Supplementary Note: Sequential Mutation of a Minibinder against Sulfiredoxin

The starting design was a 73-residue minibinder against chordate sulfiredoxin, the enzyme that repairs over-oxidized peroxiredoxins. No binding experiment supports anything below: structures and outcomes alike were computed, and whether any design binds is unknown.

Target sequence (sulfiredoxin, possibly one domain of it): MANKKTEDTSTSIHSGHIQDVHTMPMKYLIRPFPSELDQNKVKSLMETLEDKELESSVPPIDVLWIKGREGGDYFYSFGGCHRYEAHKVLSRENIKVKLVRGNQEMLRTYLGASTPNLK

Starting design: MKLRLVLTNDEGKEYLLVIFTDKFGEERMMLIDMDRPLEVTKEYPDFTEEDIKKIVEVAKKLKIGEIVDYDLN

Here is the predicted structure of the unmutated complex.
Amino acid sequence: MANKKTEDTSTSIHSGHIQDVHTMPMKYLIRPFPSELDQNKVKSLMETLEDKELESSVPPIDVLWIKGREGGDYFYSFGGCHRYEAHKVLSRENIKVKLVRGNQEMLRTYLGASTPNLK
Amino acid sequence: MKLRLVLTNDEGKEYLLVIFTDKFGEERMMLIDMDRPLEVTKEYPDFTEEDIKKIVEVAKKLKIGEIVDYDLN
């Protein structure tokens, strides 16, 4: 079940909070670039995530949230590769994210000419 | 600190996307509301208010959609 904090029918980035912390399902994250991983860092983060006193200290990963022109929601992640991998190896359903409201033009900064026309 | 700046306009409001690498080597993104730019320092300790003022002065010279690399310090 998707975790929603606000209902927003607009594609505008000024409707509500522009960068918020949420918990969201990992399956909705789009990571278009391969990651270079330090496995010792992944292991360390896995240990932190499994320690109930320390798990809350793992920072959210940045996620660019884009509304498509027909209302679709797209969640792009470019950083946070070690935290993402640690959650993935531990088979976590959800991950803490900082949702940064964005648009197609911001996405083009990352993807250039390959930027899809999001619906 | 090397930044990438993208000025955008969304329904008449200007926002600045700042892509940066933090002190731990992590690529980050920060969205600045150009009407209230200093509020972002509450969530991004990577930047002082003086840093944000410098970034905003650069952004004021940008065209909408222009992407610029900027070396802060």

The starting design was modelled with its strands against the target. Binder M29 sat centrally, packing on target D62, L64, V100 and Y110, while its backbone hydrogen-bonded to D62. Nearby, binder L17 and L31 packed on target M106, and L31 also reached I18 and V100. Charged pairs lay around this greasy patch: binder E26 with target R83, R28 with D62, and E43 with K98. Binder R4, V6 and I67 packed on target T109. Each candidate below was compared with the best design so far, called the baseline.

1. The first candidate carried M29->H, at the central strand position described above. The mutation was predicted to be strongly damaging, and the starting design remained the baseline. H29 kept the backbone hydrogen bond to target D62 and gained one to Y110, but packed only on V100. The lost packing on target D62 and L64 probably outweighed the new bond.

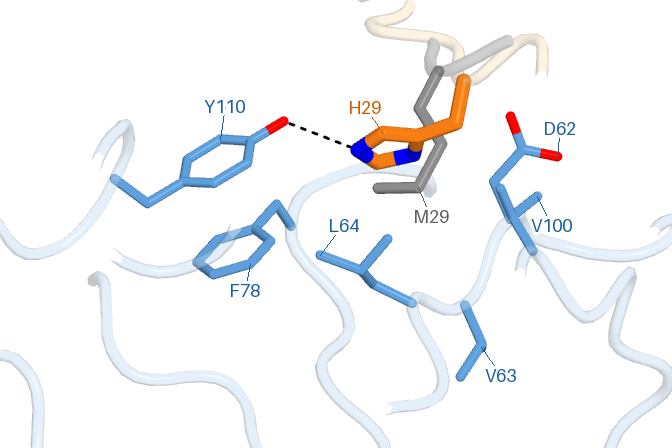
Close-up of M29->H with target residues D62, V63, L64, F78, V100 and Y110; the old side chain is gray, the new one orange and the target's residues blue. Only one of the repeated predictions is pictured each time, with dashes for its possible hydrogen bonds; the text follows the consensus of the predictions, so the two can differ.

2. The next candidate carried E27->S. Binder E27, on the same strand, made only light contact with target D62, F78, G79 and Y110. Predicted affinity rose plainly, and E27->S entered the baseline. S27 lightly touched only target D62 and G79. Removing a negative charge near the acidic D62 may have helped.

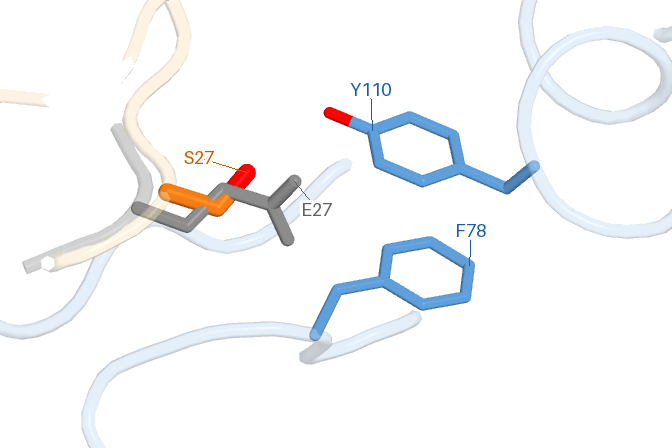
Close-up of E27->S with target residues F78 and Y110.

3. This candidate combined M29->Y + M30->R. Binder M29 filled its central place against target D62, L64, V100 and Y110; M30 lightly touched Q19. The pair scored far below the baseline, which was kept. The model gave no reliable placement, so no new contacts could be read, nor could the two mutations be separated.

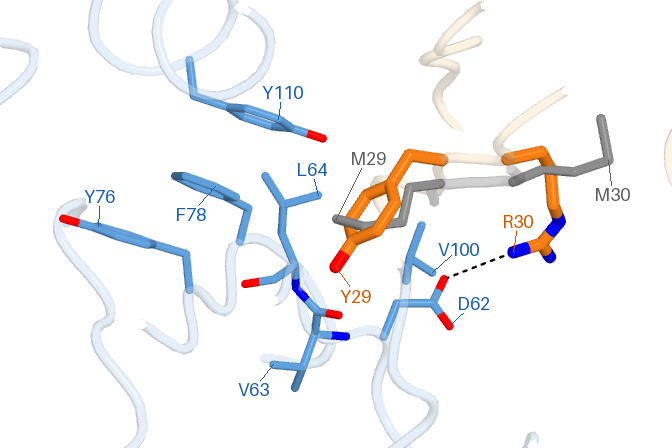
Close-up of M29->Y + M30->R with target residues D62, V63, L64, Y76, F78, V100 and Y110.

4. M29->H was tried in the baseline that now carried S27. Binder M29 still packed on target D62, L64, V100 and Y110. The mutation was again predicted to be strongly deleterious, leaving the baseline as it was. This time the binder could not be placed with confidence, so the contacts offer no explanation.

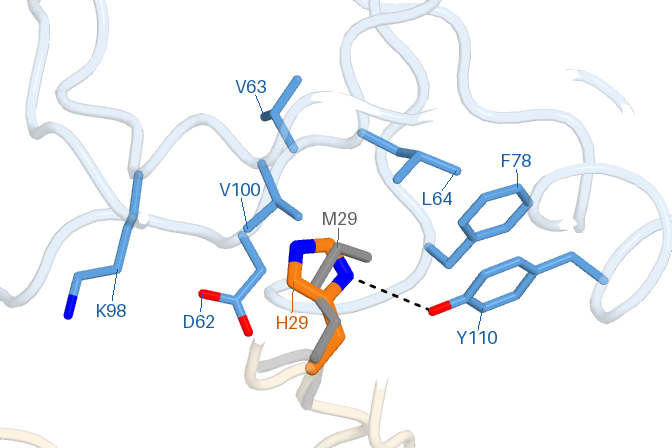
Close-up of M29->H with target residues D62, V63, L64, F78, K98, V100 and Y110.

5. The candidate carried D10->N + L31->F. Binder D10 lightly touched target I13, H14 and R101; L31 packed on I18, Q19 and V100, with a backbone hydrogen bond to Q19. Predicted affinity fell sharply, and the baseline stood. The binder was modelled at a different place, with F31 on target M24, P25, Y28 and F75, and N10 packed on G72 and hydrogen-bonded to the backbone of D73. The larger ring at 31 may have fitted the original site poorly, though N10 could also have contributed.

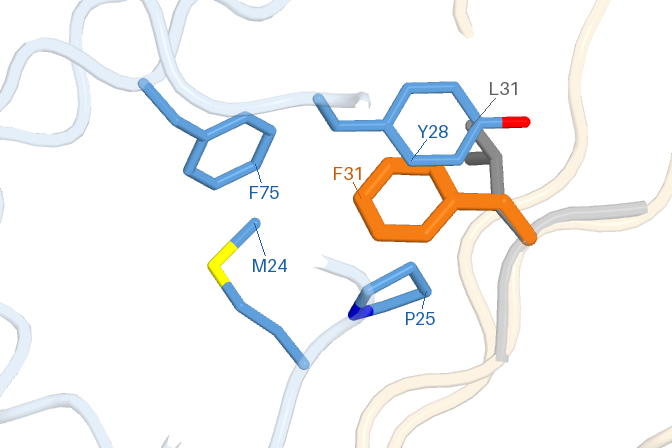
Close-up of L31->F, the old binder laid onto the new pose, with target residues M24, P25, Y28 and F75.

6. Three mutations came together: L31->Q + I32->W + Y44->Q. Binder L31 packed on target I18, Q19 and V100, I32 lightly touched I18, and Y44 packed on and hydrogen-bonded with Q19. The combination was expected to hurt badly, and was not carried forward. No dependable pose emerged. Putting a polar side chain at 31, beside target I18 and V100, is one plausible cause among three.

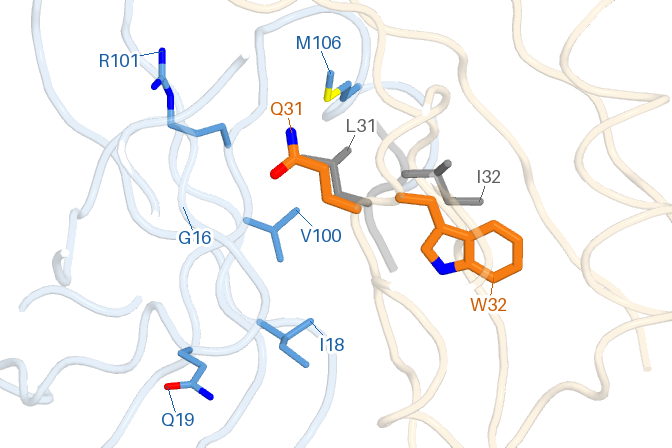
Close-up of L31->Q + I32->W with target residues G16, I18, Q19, V100, R101 and M106.

7. This candidate carried E26->Q + M29->N. Binder E26 formed a salt bridge with target R83 and hydrogen-bonded to the backbone of G80; M29 packed on D62, L64, V100 and Y110. It scored far below the baseline, which did not change. The modelled placement was unreliable. Glutamine has no charge to pair with target R83, which may explain part of the loss.

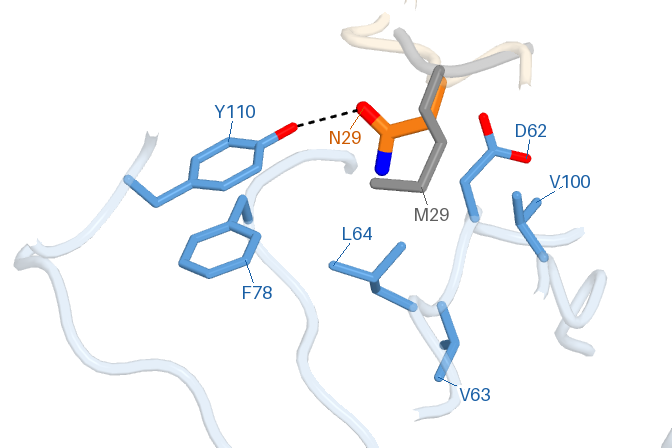
Close-up of M29->N with target residues D62, V63, L64, F78, V100 and Y110.

8. Here L17->F + D35->E were made together. Binder L17, on strand 2, packed on target M106; D35, in a loop, had no steady target contact. The pair was predicted to be beneficial, by a plain margin, and both mutations joined the baseline. F17 packed on target L64, M106 and Y110, while L31 lost its packing on Q19. The larger aromatic ring probably covered more of the greasy patch, although D35->E was not tested separately.

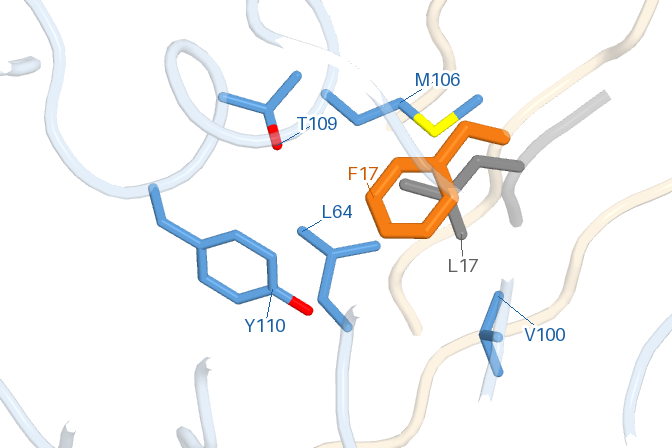
Close-up of L17->F with target residues L64, V100, M106, T109 and Y110.

9. The candidate combined R4->S + T8->F + R28->D. Binder R4 lightly touched target T109; T8 hydrogen-bonded with N103 and E105 and packed on M106; R28 formed a salt bridge with D62. The trio was predicted to be severely damaging, so the baseline held. No trustworthy pose was obtained. R28->D would set two negative charges near each other, a likely contributor, but the three effects cannot be divided.

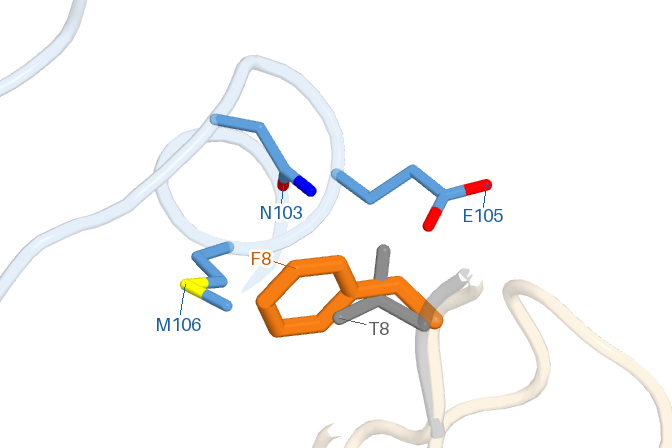
Close-up of T8->F, the variant laid onto the earlier design's pose, with target residues N103, E105 and M106.

10. R4->A + Y44->F + G65->M followed. Binder R4 lightly touched target T109, Y44 packed on Q19 and K98, and the backbone of G65 hydrogen-bonded to R108. Predicted affinity fell heavily, and none of the three was kept. With no confident placement, the contacts do not show which mutation was responsible.

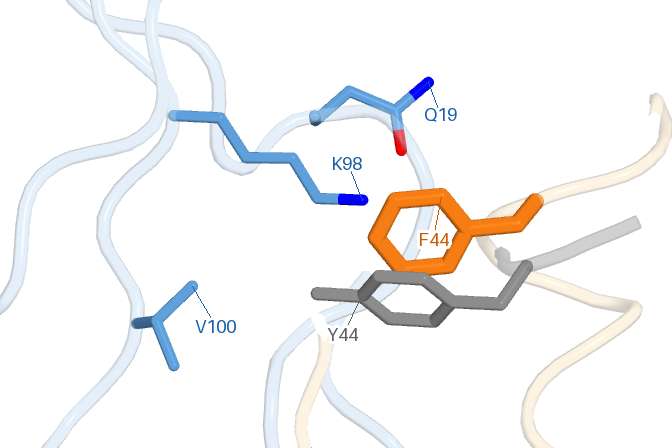
Close-up of Y44->F with target residues Q19, K98 and V100.

11. This candidate paired M29->Y + G65->K. Binder M29 packed on target D62, L64, V100 and Y110, and the backbone of G65 hydrogen-bonded to R108. The pair was expected to hurt greatly; the baseline was retained. Again the pose could not be trusted. A lysine at 65 would bring positive charge near target R108, which may have contributed.

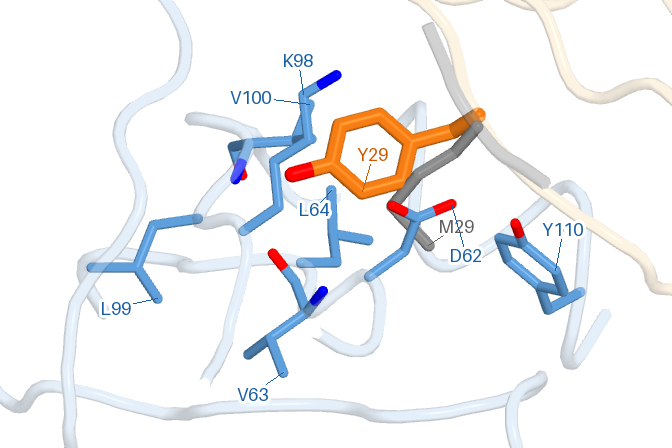
Close-up of M29->Y, the variant laid onto the earlier design's pose, with target residues D62, V63, L64, K98, L99, V100 and Y110.

12. F17->Y + D33->N came next. Binder F17 packed on target L64, M106 and Y110; D33 had no steady target contact. The candidate scored far below the baseline and was set aside. Y17 packed on target L64, V100 and M106 but no longer on Y110. T8 also lost its bond to E105, and L31 its packing on M106. The added polar hydroxyl may have suited this greasy patch poorly, with the share of D33->N unknown.

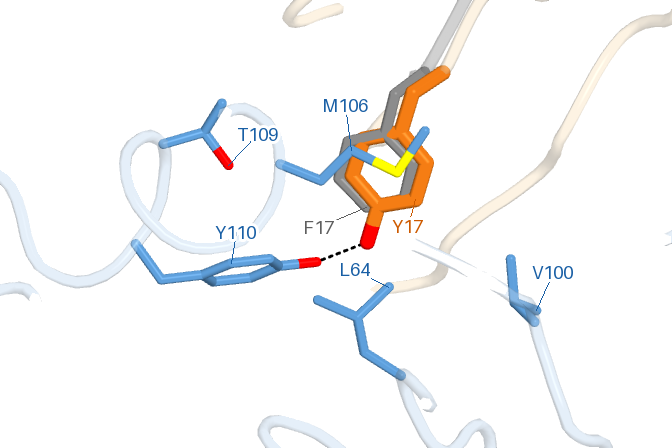
Close-up of F17->Y with target residues L64, V100, M106, T109 and Y110.

13. Three larger side chains were introduced: I19->Y + L31->W + I67->Y. Binder I19 packed on target Y110, L31 on M106 and I67 on T109. The set was predicted to be strongly deleterious, and the baseline stayed. The pose shifted: Y19 packed on target F78 and Y110 and hydrogen-bonded to the backbone of M106, W31 packed on H14 instead of M106, and Y67 stayed on T109. T8 lost its bonds to N103 and E105. Added bulk probably displaced the binder, without showing which residue did most.

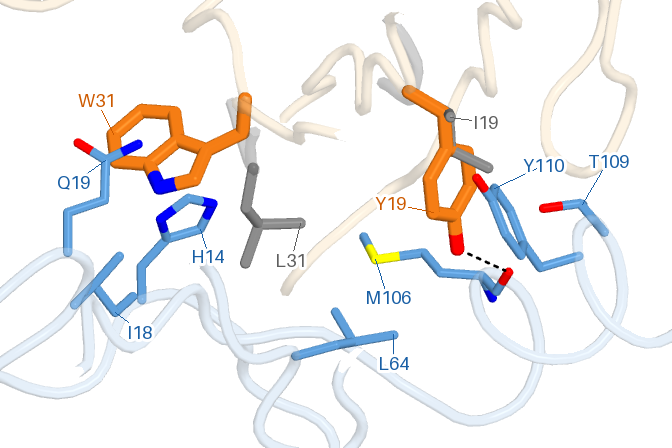
Close-up of L31->W + I19->Y with target residues H14, I18, Q19, L64, M106, T109 and Y110.

14. The candidate carried V6->N + M29->H + R36->N. Binder V6 packed on target T109, M29 on D62, L64, V100 and Y110, and R36 had no steady target contact. Predicted affinity rose by a large margin, and all three mutations entered the baseline. N6 hydrogen-bonded with target E105 and T109. H29 kept its backbone bond to D62, packed on D62, V63, L64, V100 and Y110, and hydrogen-bonded with Y110. Polar N6 probably suited its polar neighbors better than valine, but the three contributions were not separated here.

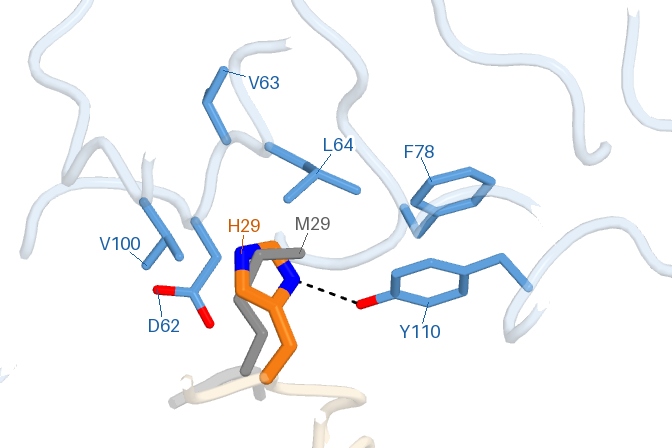
Close-up of M29->H with target residues D62, V63, L64, F78, V100 and Y110.

15. S27->F + L31->Y were tried next. Binder S27 lightly touched target G79 and Y110; L31 packed on V100 and M106. The pair was predicted to be strongly damaging and was dropped. F27 packed on target F33 and F78, and Y31 kept V100 and M106 while hydrogen-bonding to the backbone of R101. Elsewhere, E43 lost its salt bridge with K98, and T8 its packing on M106. These losses may outweigh the gains, but neither mutation can be singled out.

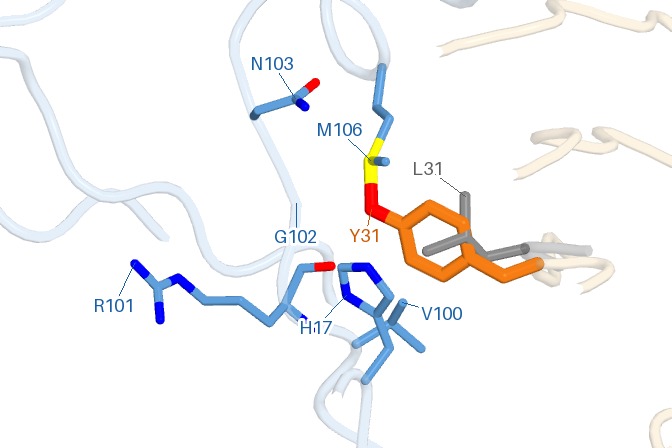
Close-up of L31->Y with target residues H17, V100, R101, G102, N103 and M106.

16. A single mutation, Y15->Q, was made on strand 2, where binder Y15 lightly touched target H14 and M106. It was predicted to be neutral, and the baseline was left unchanged. Q15 lightly touched only M106. With so little contact before or after, the side chain probably mattered little.

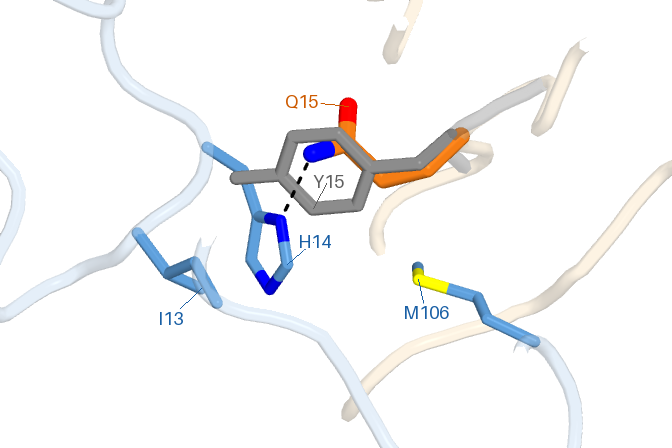
Close-up of Y15->Q with target residues I13, H14 and M106.

17. The last candidate carried H29->M, restoring the original residue in the current baseline. Binder H29 packed on target D62, V63, L64, V100 and Y110 and hydrogen-bonded with Y110. The mutation scored far below the baseline, which was kept. M29 still packed on target D62, L64, V100 and Y110, but the pose shifted and N6 lost its hydrogen bonds to E105 and T109. Methionine cannot replace the side-chain hydrogen bond to Y110, which may be part of the cause.

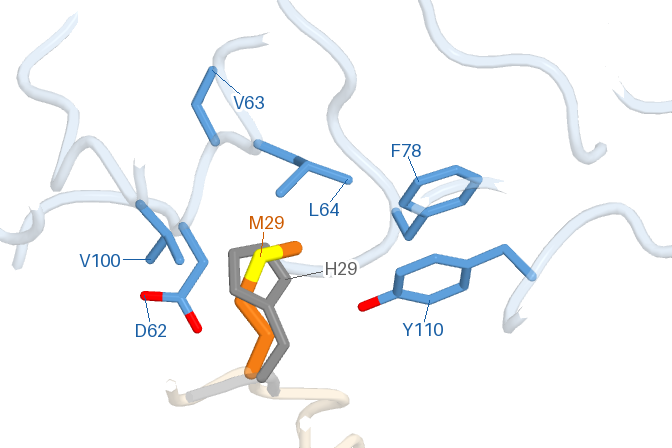
Close-up of H29->M with target residues D62, V63, L64, F78, V100 and Y110.

The overall best was therefore the candidate from paragraph 14, predicted to bind far better than the starting design. It carried V6->N, L17->F, E27->S, M29->H, D35->E and R36->N.

Final design: MKLRLNLTNDEGKEYLFVIFTDKFGESRHMLIDMENPLEVTKEYPDFTEEDIKKIVEVAKKLKIGEIVDYDLN

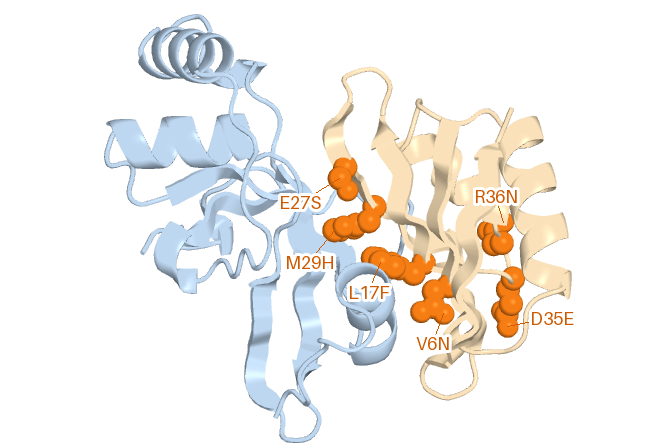
The whole final complex, with the target pale blue, the binder pale orange and the side chains that differ from the start shown as orange spheres.

What this target wants from a binder, as far as the predictions show, is a greasy center with well-matched polar and charged groups around it. At binder position 17 they favor phenylalanine against target L64, M106, T109 and Y110; tyrosine fared badly, though only alongside D33->N. At 31 they favor leucine against V100 and M106: phenylalanine, glutamine, tryptophan and tyrosine all accompanied large losses, each with other mutations present.

Position 29 depended on its surroundings. Histidine was predicted to hurt twice before V6->N and R36->N were present, yet was strongly preferred to methionine once they were. Asparagine at 6, facing target E105 and T109, is thus a likely partner, although it was never tested alone.

Around the edge, the predictions favor keeping glutamate at 26 for target R83, arginine at 28 for D62 and glutamate at 43 for K98. Changes at 26 and 28 came only in losing combinations, and 43 was never mutated. Glycine at 65, whose backbone bonds to target R108, also looks worth keeping, with the same doubt. A small, uncharged serine is favored at 27, while position 15 appears tolerant. Above all, the predictions advise against adding bulk at 31 or reversing the charge opposite D62, and in favor of testing position 29 together with its neighbors.